# Exploring a minibinder for FluMu protein gp41

The target is Mu-like prophage FluMu protein gp41 from Treponema, possibly just one domain of it.

Target sequence: MKTIYLKHPVTLGERTVSELTLSQPKVKHFMRTDGHAAGDVASDIALLSGLTGEPESLLQEIDPRDWATIRYDLQKIYAVFFGLKADYEDPSNEANTGEDPTKAAD

Starting minibinder: SDEDEDEDEEERRLMLRNFFKNFLENQLDLMIEAVKLDKEEGDSIEEYRELFEDIIQANEDILDDEVLEEFKERFEAFMEEVEESQ

Modelled complex:
């Protein structure tokens, strides 16, 4: 679980959101991107909606300066999901199975 | 390994390269917008160089060096243009 703090909070209706909490990525989150073009922003918004629980209409209002950081995180999530990287987010990579920093959950 | 398996893997690799190339193209457009917004507000834009380097590094095992060099040249040309403007 990772928290992203928005430098530019988003308001939708009566809600103001200043942070996003990303849950652990799972297959169900990537299934939300079905039907979107590969690498398209619409796919990113669908994935982020599943990870954060926030509606897509709110995520569409995020400032480009915050989006730039968020998309860097999403790139890493996609790379792990497609099996191109060993680990998405673990700051304690060396602790997974003793000396091996590689996660077994690939 | 049989021919069908090799063709499916090659197609997957091409799809993934196209996916991440398109992702990086959109990321560059986004970073250009972000830099302009911070520049207009009189904020530092140097953090975007570090972020861009991190993004390129994340793609070094996925995209060809020639593709990555084109993105580096585009971003650096943009940053130089912005730094020369008031």

All structures and changes in binding described here are predictions, not laboratory measurements.

## Trial 1: Arg12Lys + Asp38Ser

On the binder's first helix, Arg12 hydrogen-bonds to the backbone of target Phe82, and Asp38 forms a salt bridge with target Arg65. Replacing both is predicted to be harmless, though no gain, so the starting design remains the baseline. Lys12 finds no lasting partner and Ser38 only grazes Arg65, which suggests that both original interactions are dispensable.

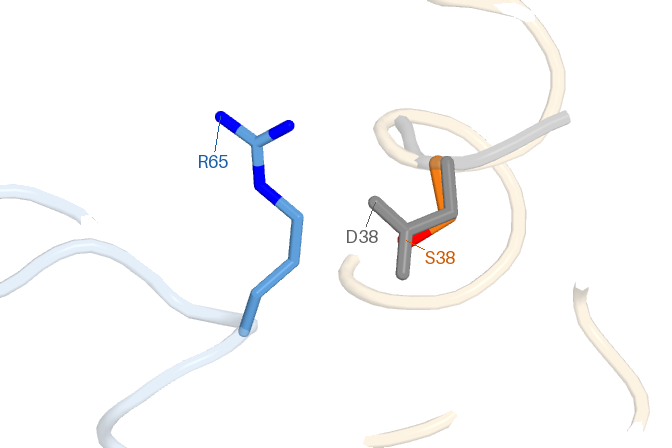
Asp38Ser beside target Arg65, with the old side chain in gray, the new one in orange and target residues in blue. These views use one predicted model apiece and draw its polar contacts as dashes; the text goes by what most predictions agree on, which may be fewer bonds.

## Trial 2: Gln27Glu + Leu37Gln + Asp38Gly

Binder Gln27 hydrogen-bonds to the backbone of target Ala68, Leu37 rests against Pro64 and Arg65, and Asp38 pairs with Arg65. The modelled interaction gets much weaker. Glu27 gains a salt bridge to Arg71, but Gln37 leaves Pro64 and binder Asn22 loses its hydrogen bonds. Since serine was tolerated at 38, the lost charge there is an unlikely culprit. Reduced nonpolar contact or a helix loosened by glycine may matter more.

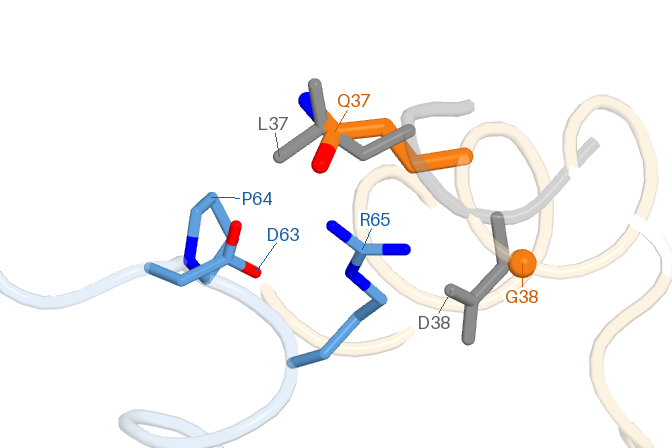
Leu37Gln and Asp38Gly with target Asp63, Pro64 and Arg65.

## Trial 3: Ala34Leu + Glu47His

Binder Ala34 sits against target Pro64 and Arg65, while Glu47, on the second helix, forms a salt bridge with Lys7. The variant is a poorer predicted binder. His47 has no steady partner. Leu34 keeps alanine's contacts, but nearby binder residues Gln27, Leu30 and Glu33 each give up an interaction, as though the larger side chain props the helix away.

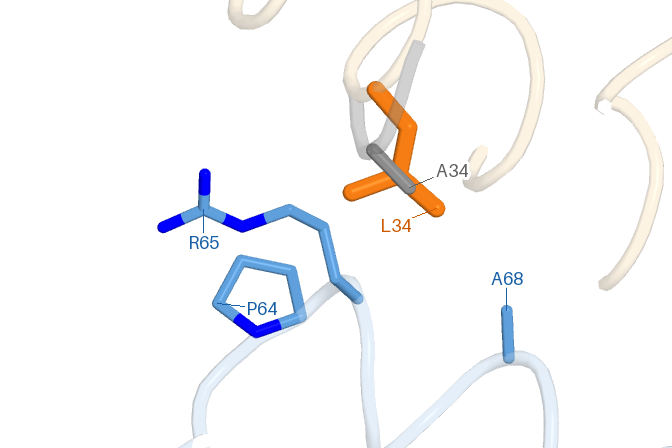
Ala34Leu with target Pro64, Arg65 and Ala68.

## Trial 4: Phe20Asp + Asp54Ile + Ala58Glu

Binder Phe20 nestles among target Gln75, Tyr78, Ala79, Phe82 and Leu84. Asp54 lies against Tyr72, and Ala58 skims Tyr72, Gln75 and Lys85. These replacements are predicted to diminish binding sharply, and no reliable bound arrangement emerges. A charge in Phe20's largely nonpolar pocket is a likely cause, though the other replacements may contribute.

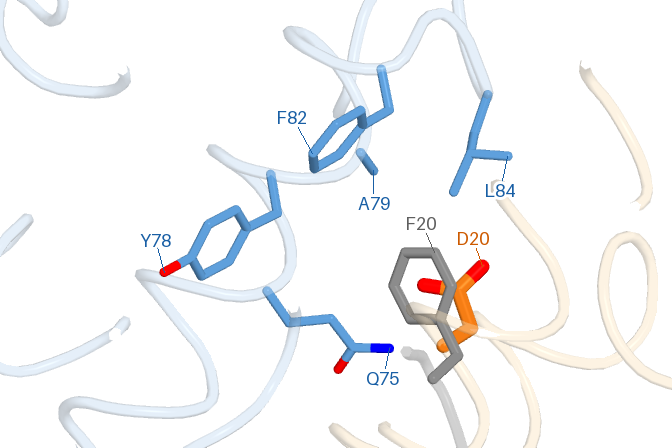
Phe20Asp among target Gln75, Tyr78, Ala79, Phe82 and Leu84.

## Trial 5: Leu16Ile + Met31Ile

Binder Leu16 contacts target Phe82 and Leu84, whereas Met31 just brushes Ala68. Predicted binding is essentially unchanged, and the baseline stays. Each isoleucine reproduces the contacts of the residue it replaces, so swapping similar nonpolar side chains seems acceptable here.

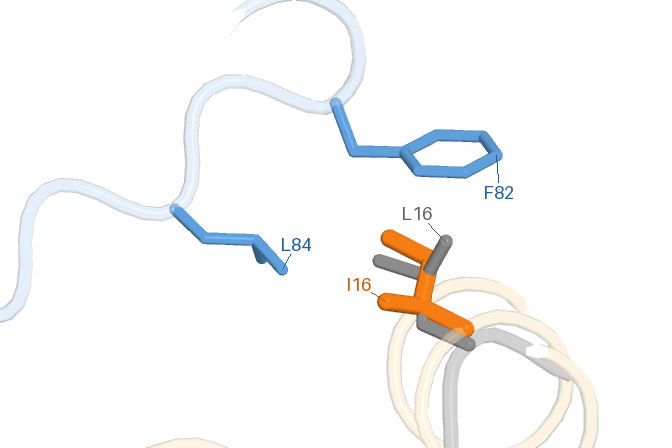
Leu16Ile beside target Phe82 and Leu84.

## Trial 6: Phe20Arg + Ala34Glu

Binder Phe20 fills the pocket by target Tyr78 and Phe82, and Ala34 meets Pro64 and Arg65. The result is far inferior by the score, with no trustworthy placement of the binder. Arginine probably suits the pocket no better than aspartate, and glutamate may be too large for position 34, even with a positive charge nearby.

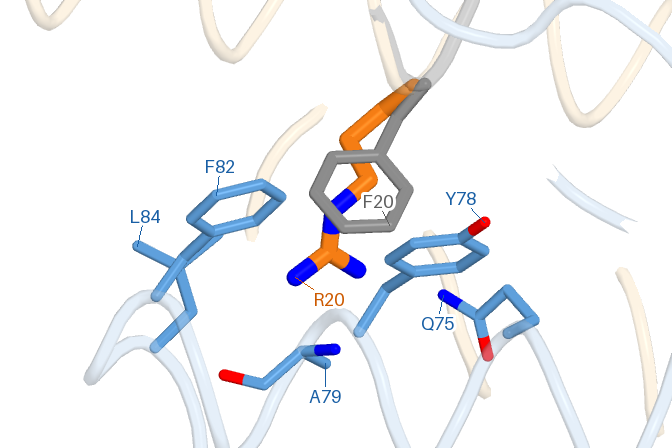
Phe20Arg, laid onto the earlier design's pose, with target Gln75, Tyr78, Ala79, Phe82 and Leu84.

## Trial 7: Phe19Leu + Ile62Leu

Binder Phe19 spans target Ala38, Gly39, Tyr78 and Phe82, and Ile62, in a binder loop, touches Leu84. The pair is predicted to be harmful. Leu62 retains its contact, but Leu19 no longer reaches Gly39 or Tyr78. The broad aromatic ring seems to link the target's loop and helix in a way leucine cannot.

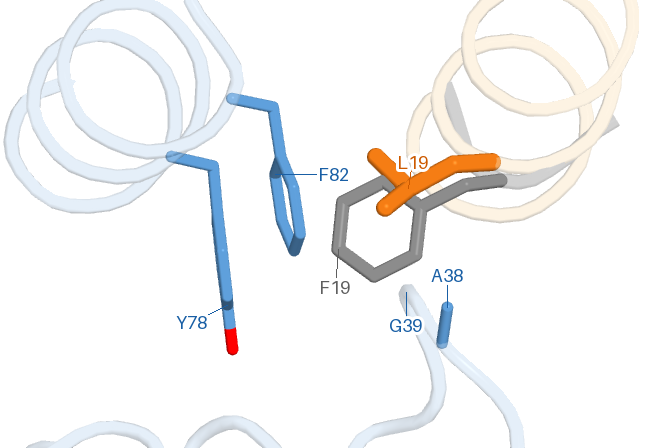
Phe19Leu with target Ala38, Gly39, Tyr78 and Phe82.

## Trial 8: Asn22Gln + Ala34Arg + Leu37Arg

Binder Asn22 hydrogen-bonds to the backbone of target Ala38 and Gly39, while Ala34 and Leu37 cover Pro64 and Arg65. This is a much poorer predicted binder, and its position on the target is uncertain. Arginines next to Arg65 plausibly bring both crowding and repulsion. The effect of lengthening residue 22 cannot be separated out.

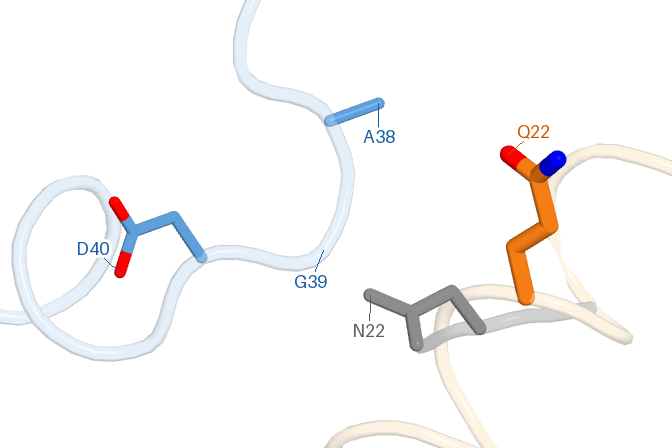
Asn22Gln beside target Ala38, Gly39 and Asp40.

## Trial 9: Phe20Ala + Glu41Asp

Binder Phe20 occupies its pocket beside target Ala79, and Glu41 makes a salt bridge with Arg65. With both shortened, the modelled interaction gets weaker. Asp41 preserves the salt bridge, but Ala20 makes no stable contact, and binder Phe23 slips away from Asp44 and Leu74. The emptied pocket is the likelier explanation.

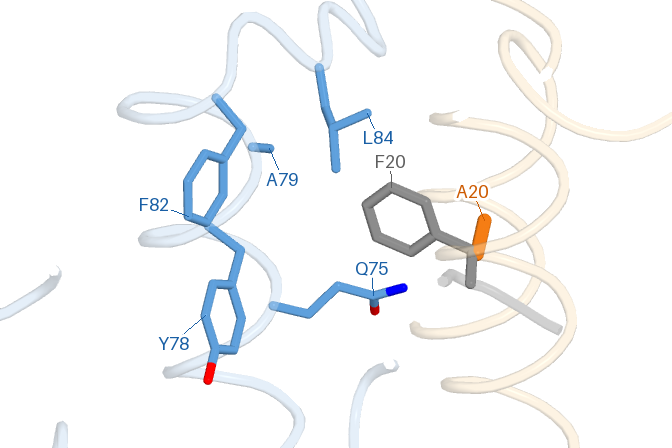
Phe20Ala with target Gln75, Tyr78, Ala79, Phe82 and Leu84.

## Trial 10: Phe19Lys + Leu30Trp + Ala58Trp

Binder Phe19 reaches from the target's Ala38 loop to Tyr78 and Phe82. Leu30 lies against Pro64, Trp67, Ala68 and Arg71, and Ala58 only skims the surface. The combination is predicted to diminish binding. Trp30 trades Ala68 for Val41, and Trp58 spreads over Tyr72, Gln75, Lys76, Ala79 and Lys85. Lys19, however, keeps only Ala38, and binder Asn22 loses its hydrogen bonds. Those losses may outweigh the added surface.

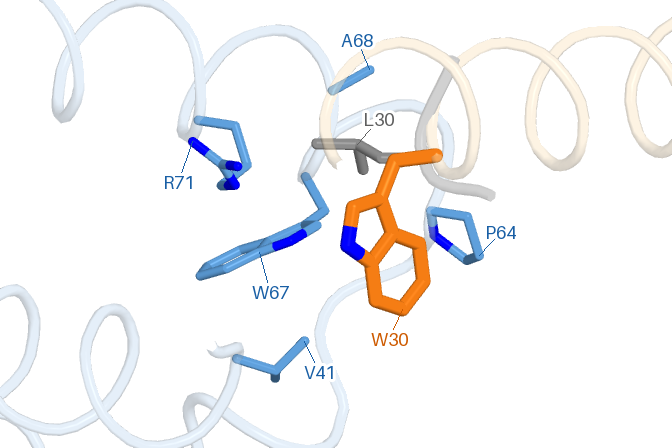
Leu30Trp with target Val41, Pro64, Trp67, Ala68 and Arg71.

## Trial 11: Leu16Ile + Leu51Phe

Binder Leu16 touches target Phe82 and Leu84, and Leu51, on the second helix, meets Ala68 and Tyr72. The variant is a better predicted binder and becomes the baseline. Ile16 keeps the same partners, while Phe51 adds Thr69. Binder residues Ala58 and Asn59 gain hydrogen bonds to Gln75, although Glu47's salt bridge disappears. Because Leu16Ile was part of a neutral pair earlier, the wider coverage by Phe51 is the more probable source of the gain.

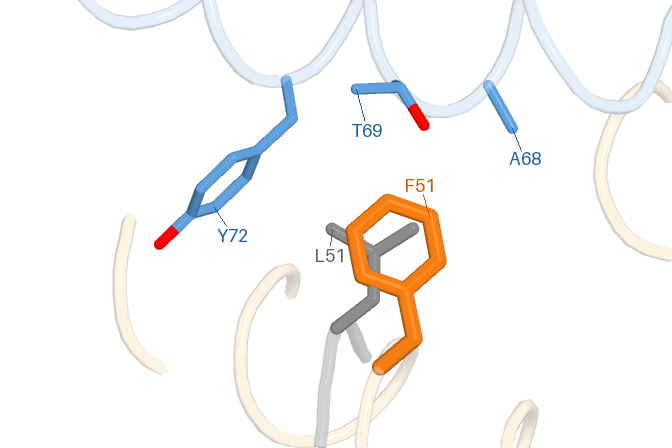
Leu51Phe with target Ala68, Thr69 and Tyr72.

## Trial 12: Phe23Tyr + Ala34Gly + Tyr48Gln

In the new baseline, binder Phe23 sits among target Gly39, Arg71, Leu74, Gln75 and Tyr78. Ala34 contacts Arg65, which Tyr48 just grazes. The replacements are predicted to be very harmful. Tyr23 adds hydrogen bonds to Asp44 and the Arg71 backbone but loses Leu74. Gly34 hardly meets Arg65, and Gln48 has no steady contact. Glycine may both remove a snug methyl group and destabilize the helix.

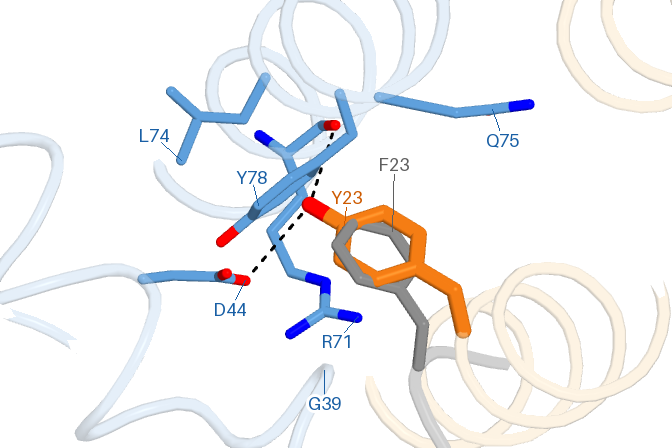
Phe23Tyr with target Gly39, Asp44, Arg71, Leu74, Gln75 and Tyr78.

## Trial 13: Phe23Tyr + Asn59Val

Binder Phe23 rests in its site by target Leu74 and Tyr78, and Asn59 hydrogen-bonds to Gln75. This variant is inferior by the score. Tyr23 again bonds to Asp44 and leaves Leu74, while Val59 touches Gln75 without asparagine's hydrogen bond. Burying a hydroxyl may cost more than its bonds return, though Phe23Tyr is never tested alone.

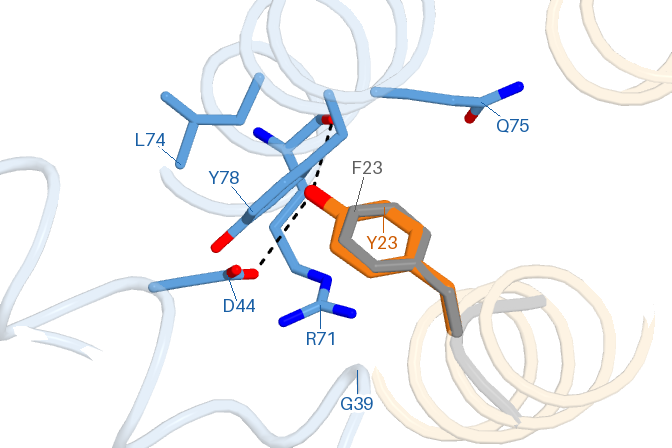
Phe23Tyr, with the old binder laid onto the new pose, among target Gly39, Asp44, Arg71, Leu74, Gln75 and Tyr78.

## Trial 14: Phe20Tyr + Tyr48Arg

Binder Phe20 is enclosed by target Gln75, Tyr78, Ala79, Phe82 and Leu84, and Tyr48 lies at the edge of Arg65. The modelled interaction gets far weaker, leaving no dependable bound structure. The pocket may not accept even an added hydroxyl, or Arg48 may repel Arg65.

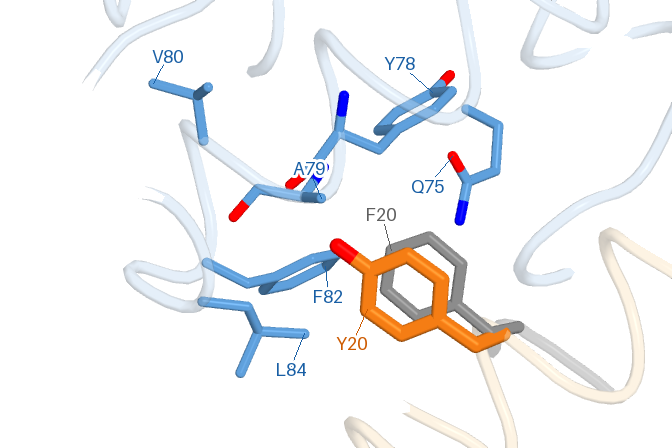
Phe20Tyr, laid onto the earlier design's pose, with target Gln75, Tyr78, Ala79, Val80, Phe82 and Leu84.

## Trial 15: Asn26Trp + Leu37Arg + Asp54Tyr

Binder Asn26 hydrogen-bonds to the backbone of target Gly39, Leu37 covers Pro64 and Arg65, and Asp54 leans on Tyr72. The set is predicted to diminish binding greatly, and the binder cannot be placed with confidence. Tryptophan may crowd the Gly39 loop, and arginine at 37 again puts like charges together.

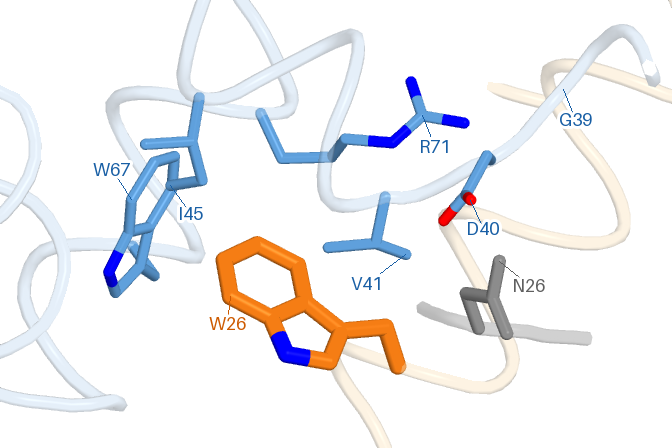
Asn26Trp with target Gly39, Asp40, Val41, Ile45, Trp67 and Arg71.

## Trial 16: Leu30Val + Met31Phe + Ala58Leu

Binder Leu30 contacts target Pro64, Trp67, Ala68 and Arg71. Met31 brushes Ala68, and the backbone of Ala58 hydrogen-bonds to Gln75. Together the replacements are predicted to boost binding, and all are carried forward. Val30 gives up Arg71 but keeps the rest, Phe31 settles onto Ala68, and Leu58 lies across Tyr72, Gln75 and Lys76. Filling loosely covered spots probably helps, though no single replacement can be credited.

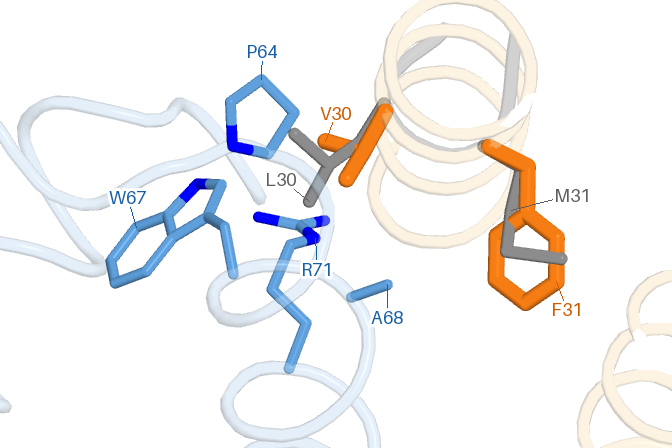
Leu30Val and Met31Phe with target Pro64, Trp67, Ala68 and Arg71.

## The resulting design

The best design comes from trial 16 and carries Leu16Ile + Leu30Val + Met31Phe + Leu51Phe + Ala58Leu. It is a better predicted binder than the start, with a confidently modelled interface.

Its sequence: SDEDEDEDEEERRLMIRNFFKNFLENQLDVFIEAVKLDKEEGDSIEEYREFFEDIIQLNEDILDDEVLEEFKERFEAFMEEVEESQ

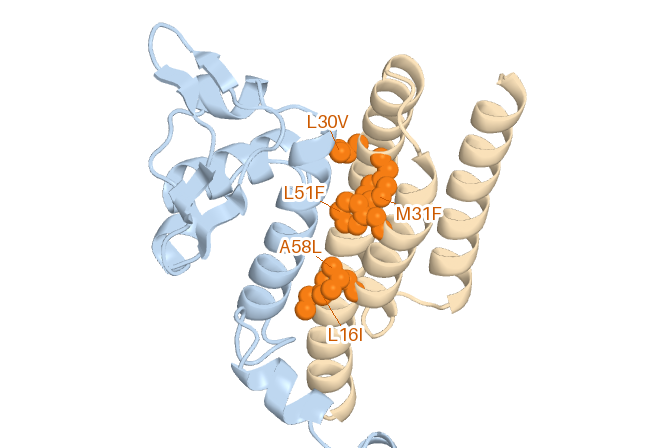
The whole complex, with the target in pale blue, the binder in pale orange and side chains that differ from the start as orange spheres.

## What this target wants

The predictions favor phenylalanines at binder positions 19, 20 and 23, gathered around target Tyr78. Every variant that alters one loses ground, although always alongside other replacements. Beside them, binder Asn22 and Asn26 offer short polar side chains to the backbone of the target's Ala38–Gly39 loop.

Near target Pro64 and Arg65, the models prefer alanine at binder position 34 and leucine at 37. The predicted gains come with nonpolar coverage of the target surface from Ala68 to Lys76, supplied by binder Phe31, Phe51 and Leu58 together with a compact Val30. Binder positions 12, 16 and 38 look more forgiving.

The predictions argue against charged, polar or smaller substitutes for the central phenylalanines, against bulk or glycine at 34, and against positive charge facing target Arg65. An extra hydrogen bond or salt bridge does not by itself make a better predicted binder.